The target was a CENP-V/GFA domain-containing protein from Dothideomycetes.

Target sequence: MAHPTLHGSCACGRNRYVVQIPPKDIQLAEILCDSTSASRQHSASPLTLWLRVPLTWYQSATFAQLPDEERPTILRTFISPFASHTRRQFCGYCGTQLTSWHERTREDAEHIQLTVGSLLDEDQEMLGQLGLLPSVDSSDEDTGAVDPMEGPSRPSRQVTRSGPHARGAPWFEEMVENSRLGRFKQQRGGHTYHDGSVKVEWEVVEWTEGDDADDEATSAGKRKAGELEAGDMEMRTV

Starting nanobody, numbered sequentially along the chain: QVQLQESGGGLVQAGGSLRLSCAASGNTEGLARMGWYRQAPGKEREFVAAISSDGYTSYADSVKGRFTISRDNAKNTVYLQMNSLKPEDTAVYYCASILDGYWGQGTQVTVSS

Predicted complex (target, then binder):
Amino acid sequence: MAHPTLHGSCACGRNRYVVQIPPKDIQLAEILCDSTSASRQHSASPLTLWLRVPLTWYQSATFAQLPDEERPTILRTFISPFASHTRRQFCGYCGTQLTSWHERTREDAEHIQLTVGSLLDEDQEMLGQLGLLPSVDSSDEDTGAVDPMEGPSRPSRQVTRSGPHARGAPWFEEMVENSRLGRFKQQRGGHTYHDGSVKVEWEVVEWTEGDDADDEATSAGKRKAGELEAGDMEMRTV
Amino acid sequence: QVQLQESGGGLVQAGGSLRLSCAASGNTEGLARMGWYRQAPGKEREFVAAISSDGYTSYADSVKGRFTISRDNAKNTVYLQMNSLKPEDTAVYYCASILDGYWGQGTQVTVSS
Repeated sequence: MAHPTLHGSCACGRNRYVVQIPPKDIQLAEILCDSTSASRQHSASPLTLWLRVPLTWYQSATFAQLPDEERPTILRTFISPFASHTRRQFCGYCGTQLTSWHERTREDAEHIQLTVGSLLDEDQEMLGQLGLLPSVDSSDEDTGAVDPMEGPSRPSRQVTRSGPHARGAPWFEEMVENSRLGRFKQQRGGHTYHDGSVKVEWEVVEWTEGDDADDEATSAGKRKAGELEAGDMEMRTV
Repeated sequence: QVQLQESGGGLVQAGGSLRLSCAASGNTEGLARMGWYRQAPGKEREFVAAISSDGYTSYADSVKGRFTISRDNAKNTVYLQMNSLKPEDTAVYYCASILDGYWGQGTQVTVSS
């Protein structure tokens, strides 16, 4: 029986990992929402999402792109002087944050936290299939407590799309649209790689309050990103 | 640039003991969690034991009470004391630092009935 497997990579491809999930133990995996100050600073983001799994499910590899690259320069470890029991790993070349590991307790030492952002696009979608994402919101989970003055859900936010749909993290983009974060101007998209699977595209999404908010203003941003072709680079395992 | 070298394997009668060693060499500063894995013929590799740099240990249920993992940070060496060995413990035993992605070449342990 094949095990579900998640794959991760840094942006440049030098660091890759797999998470092999035993089918009967999927409940041991969880996604954590982390706004601690240390993670905020390390990731330069107010929020870090971690996939926390037993360490025995995790395997990593490094791939040199130039002949003199070595594993320690590719997979770098940061240990804060204020948190000597925590190791954070990142790519030494592209900076992608990959893992956080803690040894303060036995429980923590037996697990590893992996940035959800480093999972490959297909594996982003697999998170929902594995039941690791929160339930898609529905009024069923609101226990049916309905404010009579709260009619139909707010008018849908106007989404202006000016190019081909691109892949990013659709499950997260949906969560943002339904939250206060959706009130920020949105940029969404994915990448087209040299093999032609996905192009770099972008779109501007603006949230508006009214049903008839100026559709022309929100759709006037039709434009295409320039094509970005990933370079062919020789890679070797180190 | 870490090399992991296992030693101490061999043939032993059921009920006997062996002590495996894993010497780490190269740029070993700060190797955090070291562990032992084993693979019997025709089976997938399985976890045996691990120890963190702070000394927290973990064991597979099949070896609890019989195996003890320890480390000597000054020597960059991890040990697996295997007592009350059973024929089911027969396997190639690998030392690993999974967090950092390093594996040894393995040492054979054979337990005769």

Every structure and every change in binding described here was predicted by computation, not measured.

The first round combined L99I and D100N in CDR3. L99 lay against target W101 and made a backbone hydrogen bond to target Q89, while D100 hydrogen-bonded to Q89 and, through its backbone, to target R71. The variant was a far poorer predicted binder than the parent sequence. I99 kept leucine's contacts and added target L55, but N100 lost the bond to Q89, which may have been the costlier change.

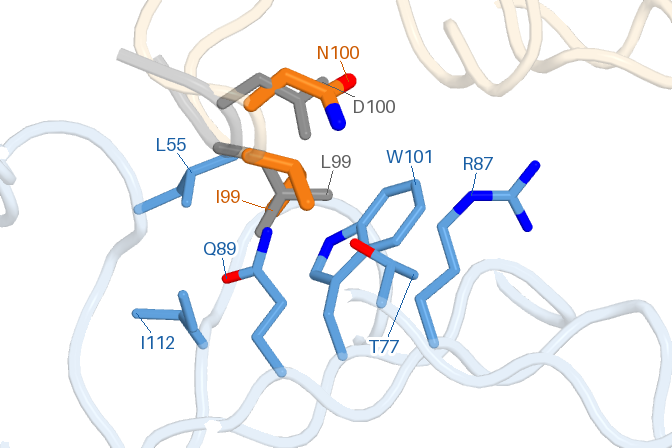
L99I and D100N near target L55, Q89 and W101, with old side chains gray, new ones orange and target residues blue. Here and below, any dashes link polar atoms that lie close in one sampled model; the text counts only contacts that most of the models share.

Next came N27K in CDR1, where the asparagine had no steady contact, and Y56E in CDR2, where the tyrosine rested along target R104, T105 and R106 and hydrogen-bonded to the R104 backbone. The pair was computed to be strongly unfavorable. No reliable pose emerged. Losing the broad aromatic surface was a plausible cause, though the edits were not separated.

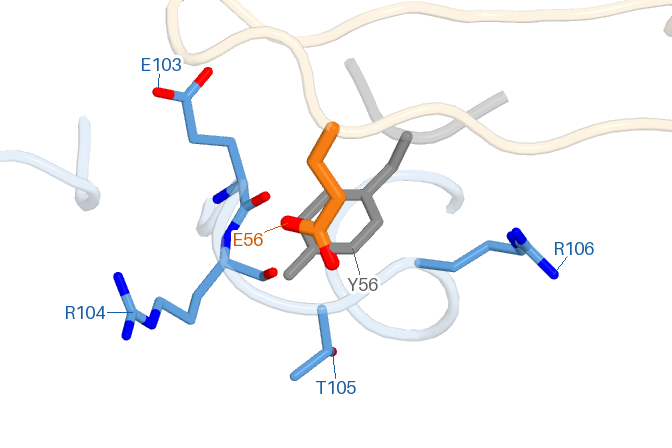
Y56E beside target E103, R104, T105 and R106.

A32P altered a CDR1 alanine touching target R87 and W101, while D100G removed the aspartate bonded to R71 and Q89. This variant was predicted to bind worse. P32 kept alanine's partners, but G100 hardly reached the target, and binder G30 lost its backbone bond to R87. Both edits change backbone flexibility, so either could have unsettled its loop.

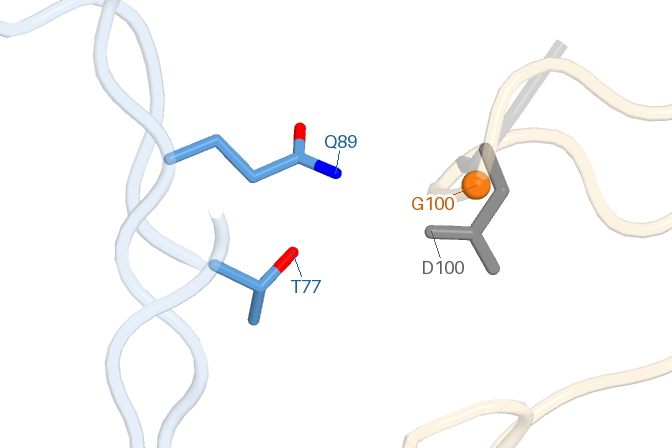
D100G near target T77 and Q89.

G101D put a side chain on a CDR3 glycine that only grazed target S60 and R71. It underperformed the parent sequence in silico. D101 gained a salt bridge and a backbone bond to R71, while binder D54 lost a backbone bond to target E103. The local gains did not explain the result; perhaps the loop needed glycine's small size or freedom.

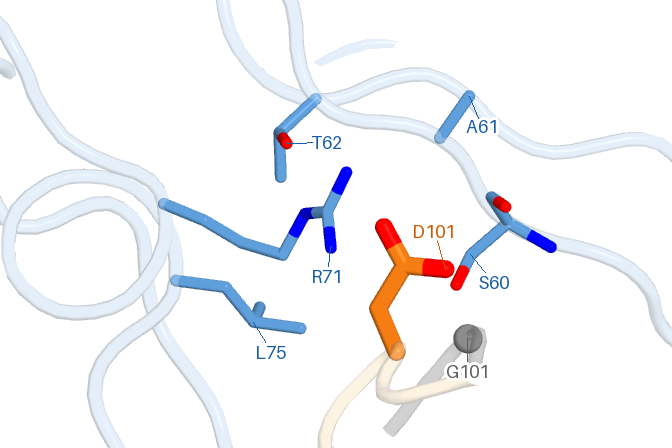
G101D among target S60, A61, T62, R71 and L75.

The following round paired R33W with L99K. In CDR1, R33 lay against target L55, W101 and E110 and hydrogen-bonded to the A109 backbone, and L99 shared the contact with W101. The variant was predicted to bind much worse and could not be placed with confidence. A bulky indole and a charged lysine may each have fitted poorly around the target's tryptophan.

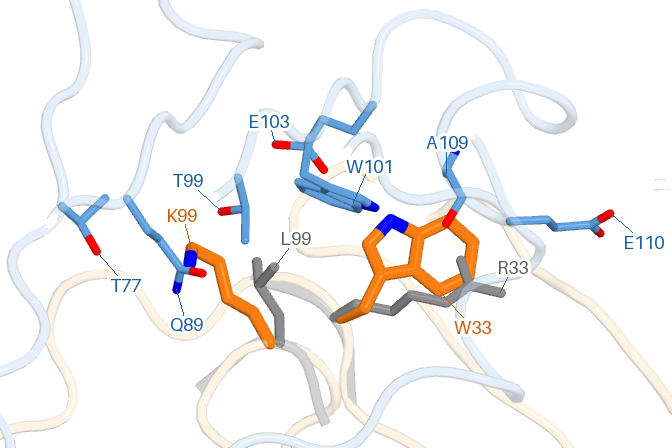
R33W and L99K, laid onto the parent pose, near target Q89, W101, A109 and E110.

R33T shortened that same arginine, and I98L changed a CDR3 isoleucine that touched target Y58. Together they gave a better predicted binder, which became the parent sequence. T33 kept only the contact with target L55, and L98 now lay against target L55 and T56. In the framework, Y37 gained a hydrogen bond to the target's T56 backbone and W103 met target Q59, while CDR2 let go of target H85 and R104. The smaller threonine may have let leucine and the framework settle closer, but neither edit could be credited alone.

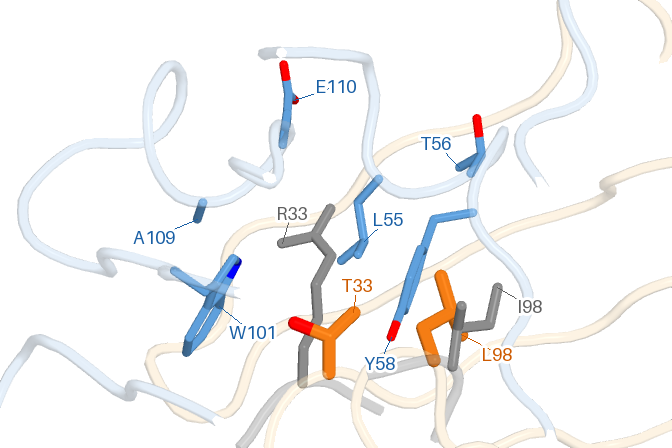
R33T and I98L near target L55, T56, Y58, W101, A109 and E110.

On this background, L31E replaced a CDR1 leucine that only brushed target R87, and D100F replaced the aspartate bonded to R71 and Q89. The variant underperformed badly in silico. With no dependable pose, the cause was uncertain, although phenylalanine could offer neither aspartate's charge nor its side-chain hydrogen bonding.

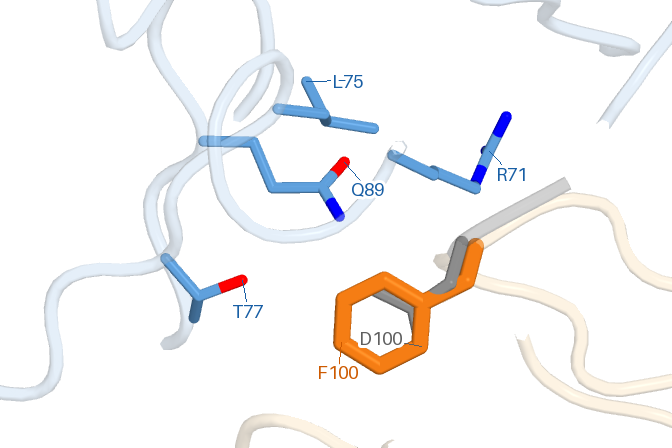
D100F near target R71, L75, T77 and Q89.

D100N was then made alone, exchanging the carboxylate that reached target Q89 for an amide. It was computed to be highly unfavorable. The complex was no longer confidently modelled. Since the two side chains are almost the same shape, the carboxylate itself seemed to matter, perhaps as a hydrogen-bond acceptor or as a negative charge near target R71.

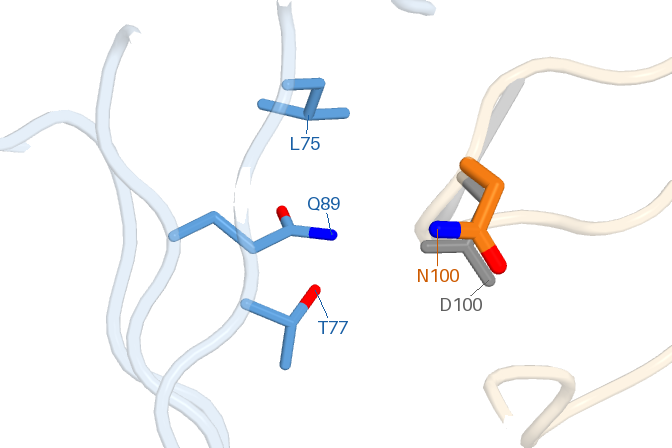
D100N, laid onto the parent pose, near target L75, T77 and Q89.

L98F and G101V enlarged two CDR3 residues: the leucine on target L55 and T56, and the glycine, whose backbone now bonded to target R71. The result was a much poorer predicted binder. The pose shifted, with F98 against target L55, W101, A109 and E110, and V101 against L55. Binder D100 gained a salt bridge to R71, but framework Y37 and F47 lost target T56, and T33 left L55 for W101. The added bulk probably displaced the nanobody from its seat.

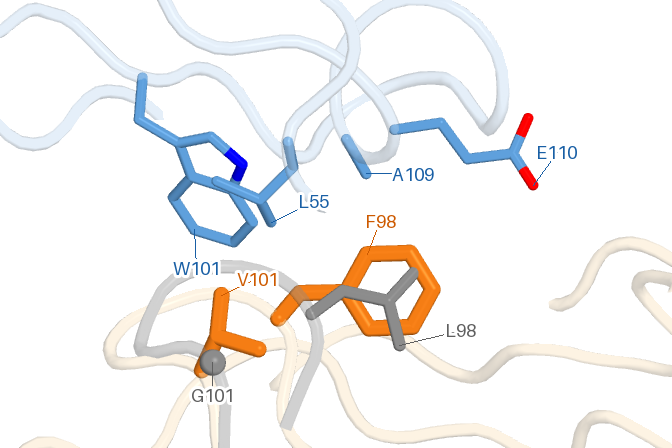
L98F and G101V near target L55, W101, A109 and E110, with the old binder laid onto the new pose.

S58G removed a CDR2 serine that, in the parent sequence, made only glancing contact with target E110. Predicted binding was far worse. No trustworthy pose was found, and so faint a contact could not account for that. Glycine may have loosened the strand leaving CDR2.

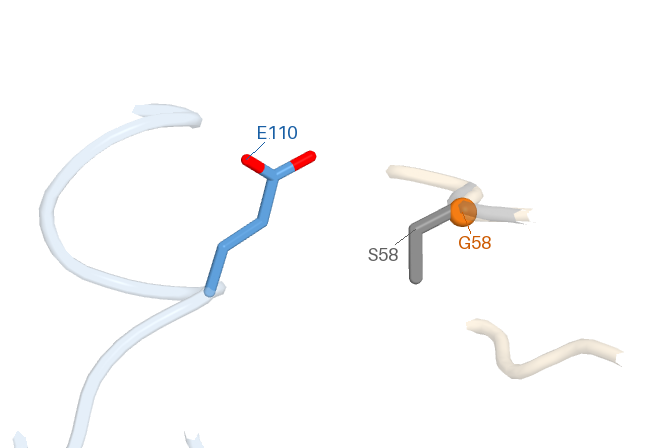
S58G, laid onto the parent pose, beside target E110.

Next door, T57S trimmed a threonine whose backbone hydrogen-bonded to target R106. Predicted binding was essentially unchanged, and the edit was not carried forward. S57 made the same bond, so the methyl group appeared dispensable.

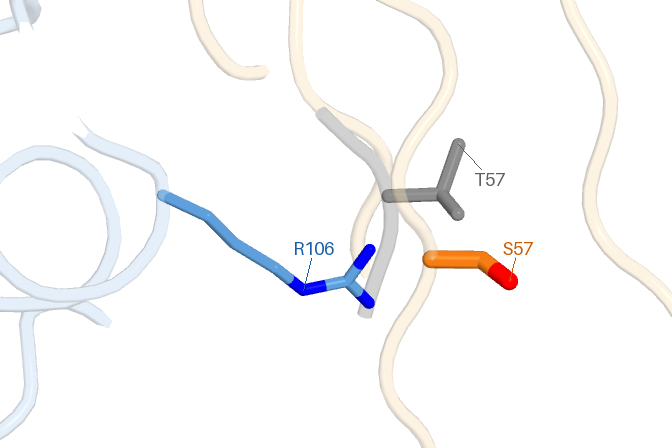
T57S beside target R106.

T57S was then combined with G101L, so that both edits fell on residues making backbone bonds, to target R106 and R71 respectively. This pair fell far below the parent sequence in silico and yielded no confident pose. Because T57S alone had been neutral, the leucine was the likely cause, again suggesting little tolerance for a side chain at binder position 101.

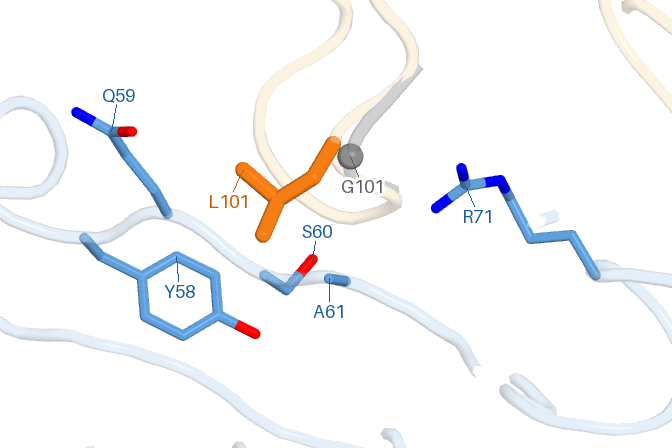
G101L, laid onto the parent pose, near target Y58, Q59, S60, A61 and R71.

Another round joined D54H to G101E. In CDR2, D54 touched target E103 and bonded to it through the backbone, bringing like charges close, while G101 held target R71. The combination was computed to be very unfavorable. H54 gained a hydrogen bond to E103 and contact with target H85. E101, however, lay against target Q59 and S60 without the R71 bond, and binder Y37, L98 and W103 lost contacts with target T56 or Q59. That pattern pointed toward the glutamate, though it was not tested alone.

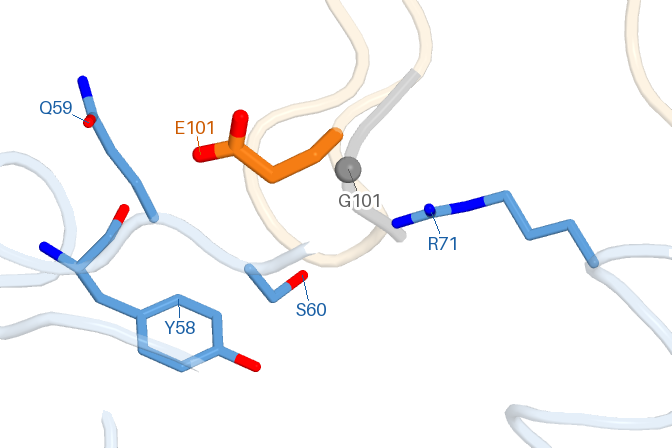
G101E near target Y58, Q59, S60 and R71.

L99K and G101D put charges on the leucine against target W101 and the glycine bonded to target R71. The variant was predicted to bind far worse. It had no reliable pose to inspect. G101D had already been unfavorable alone, and a charged group against the tryptophan may have added to the cost.

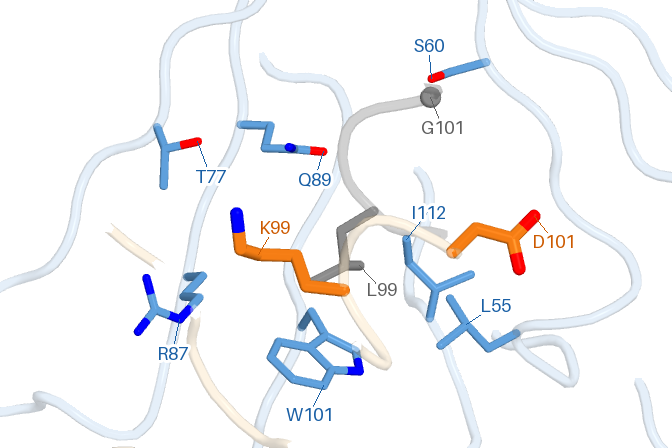
L99K and G101D near target L55, S60, R87, Q89 and W101.

D54V made the aspartate beside target E103 nonpolar. It outperformed the parent sequence in silico and took its place. V54 kept both the packing and the backbone bond to E103, although binder Y37 lost its bond to target T56. Relief of repulsion between the neighboring carboxylates was the likely benefit in this pose.

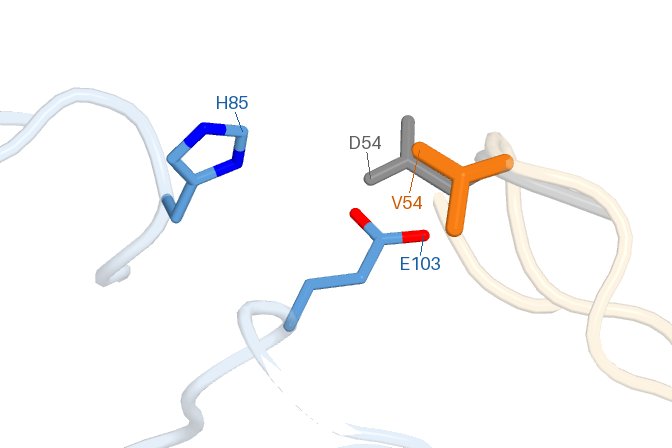
D54V beside target H85 and E103.

S52L replaced a CDR2 serine that hydrogen-bonded to target E103, and V54D restored aspartate in place of the valine resting on E103. The variant was a better predicted binder and was kept. The pose shifted: L52 lay against target E110, and D54 formed a salt bridge with target R106. Binder S53 and T57 lost their bonds to E103 and R106, but Y37 regained target T56, and framework E44 and R45 bonded to target Q20. Only S52L distinguished this sequence from the one preceding D54V, so the leucine apparently drove the rearrangement, giving the aspartate an oppositely charged partner.

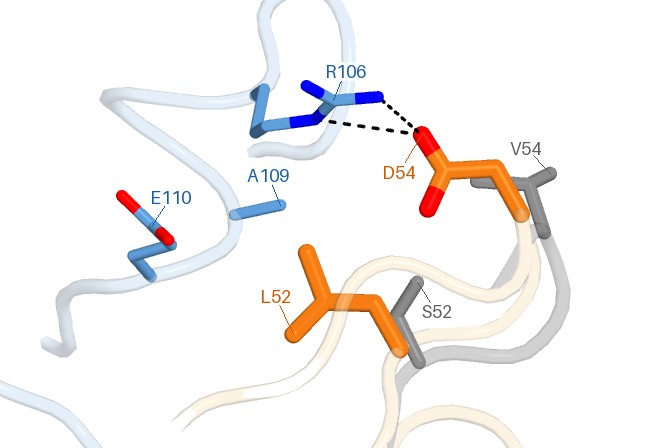
S52L and V54D near target R106, A109 and E110, with the old binder laid onto the new pose.

This was the best design overall, carrying R33T, S52L and I98L. It had a confidently modelled interface and was predicted to bind far better than the starting nanobody.

Final sequence: QVQLQESGGGLVQAGGSLRLSCAASGNTEGLATMGWYRQAPGKEREFVAAILSDGYTSYADSVKGRFTISRDNAKNTVYLQMNSLKPEDTAVYYCASLLDGYWGQGTQVTVSS

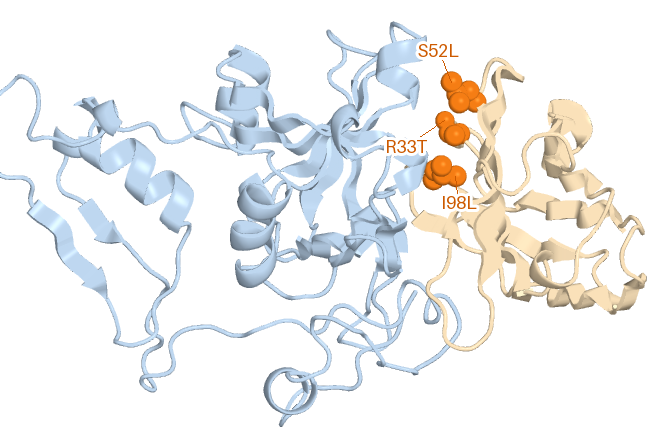
The final complex, with the target pale blue, the binder pale orange and side chains differing from the start as orange spheres.

For this target, the predictions favored modestly sized side chains over its L55, T56 and W101, supplied by binder A32, T33, L98 and L99. They favored aspartate at binder position 100 and glycine at 101, with both backbones bonding to target R71 and binder Y102 lying against it. In CDR2, the preferred arrangement placed L52 and Y56 against target E110 and R106. Position 54 depended on its neighbor, doing better as valine beside target E103 but suiting aspartate once it could reach R106. The framework also carried the modelled interface, with Y37, E44, R45, F47 and W103 engaging the target around Q20, T56 and Q59.

The predictions argued against replacing D100 even with asparagine, adding a side chain at binder position 101, or putting glycine at 58. On the weaker evidence of paired edits, they also disfavored large aromatics at binder positions 33 and 98, lysine at 99 and glutamate at 56.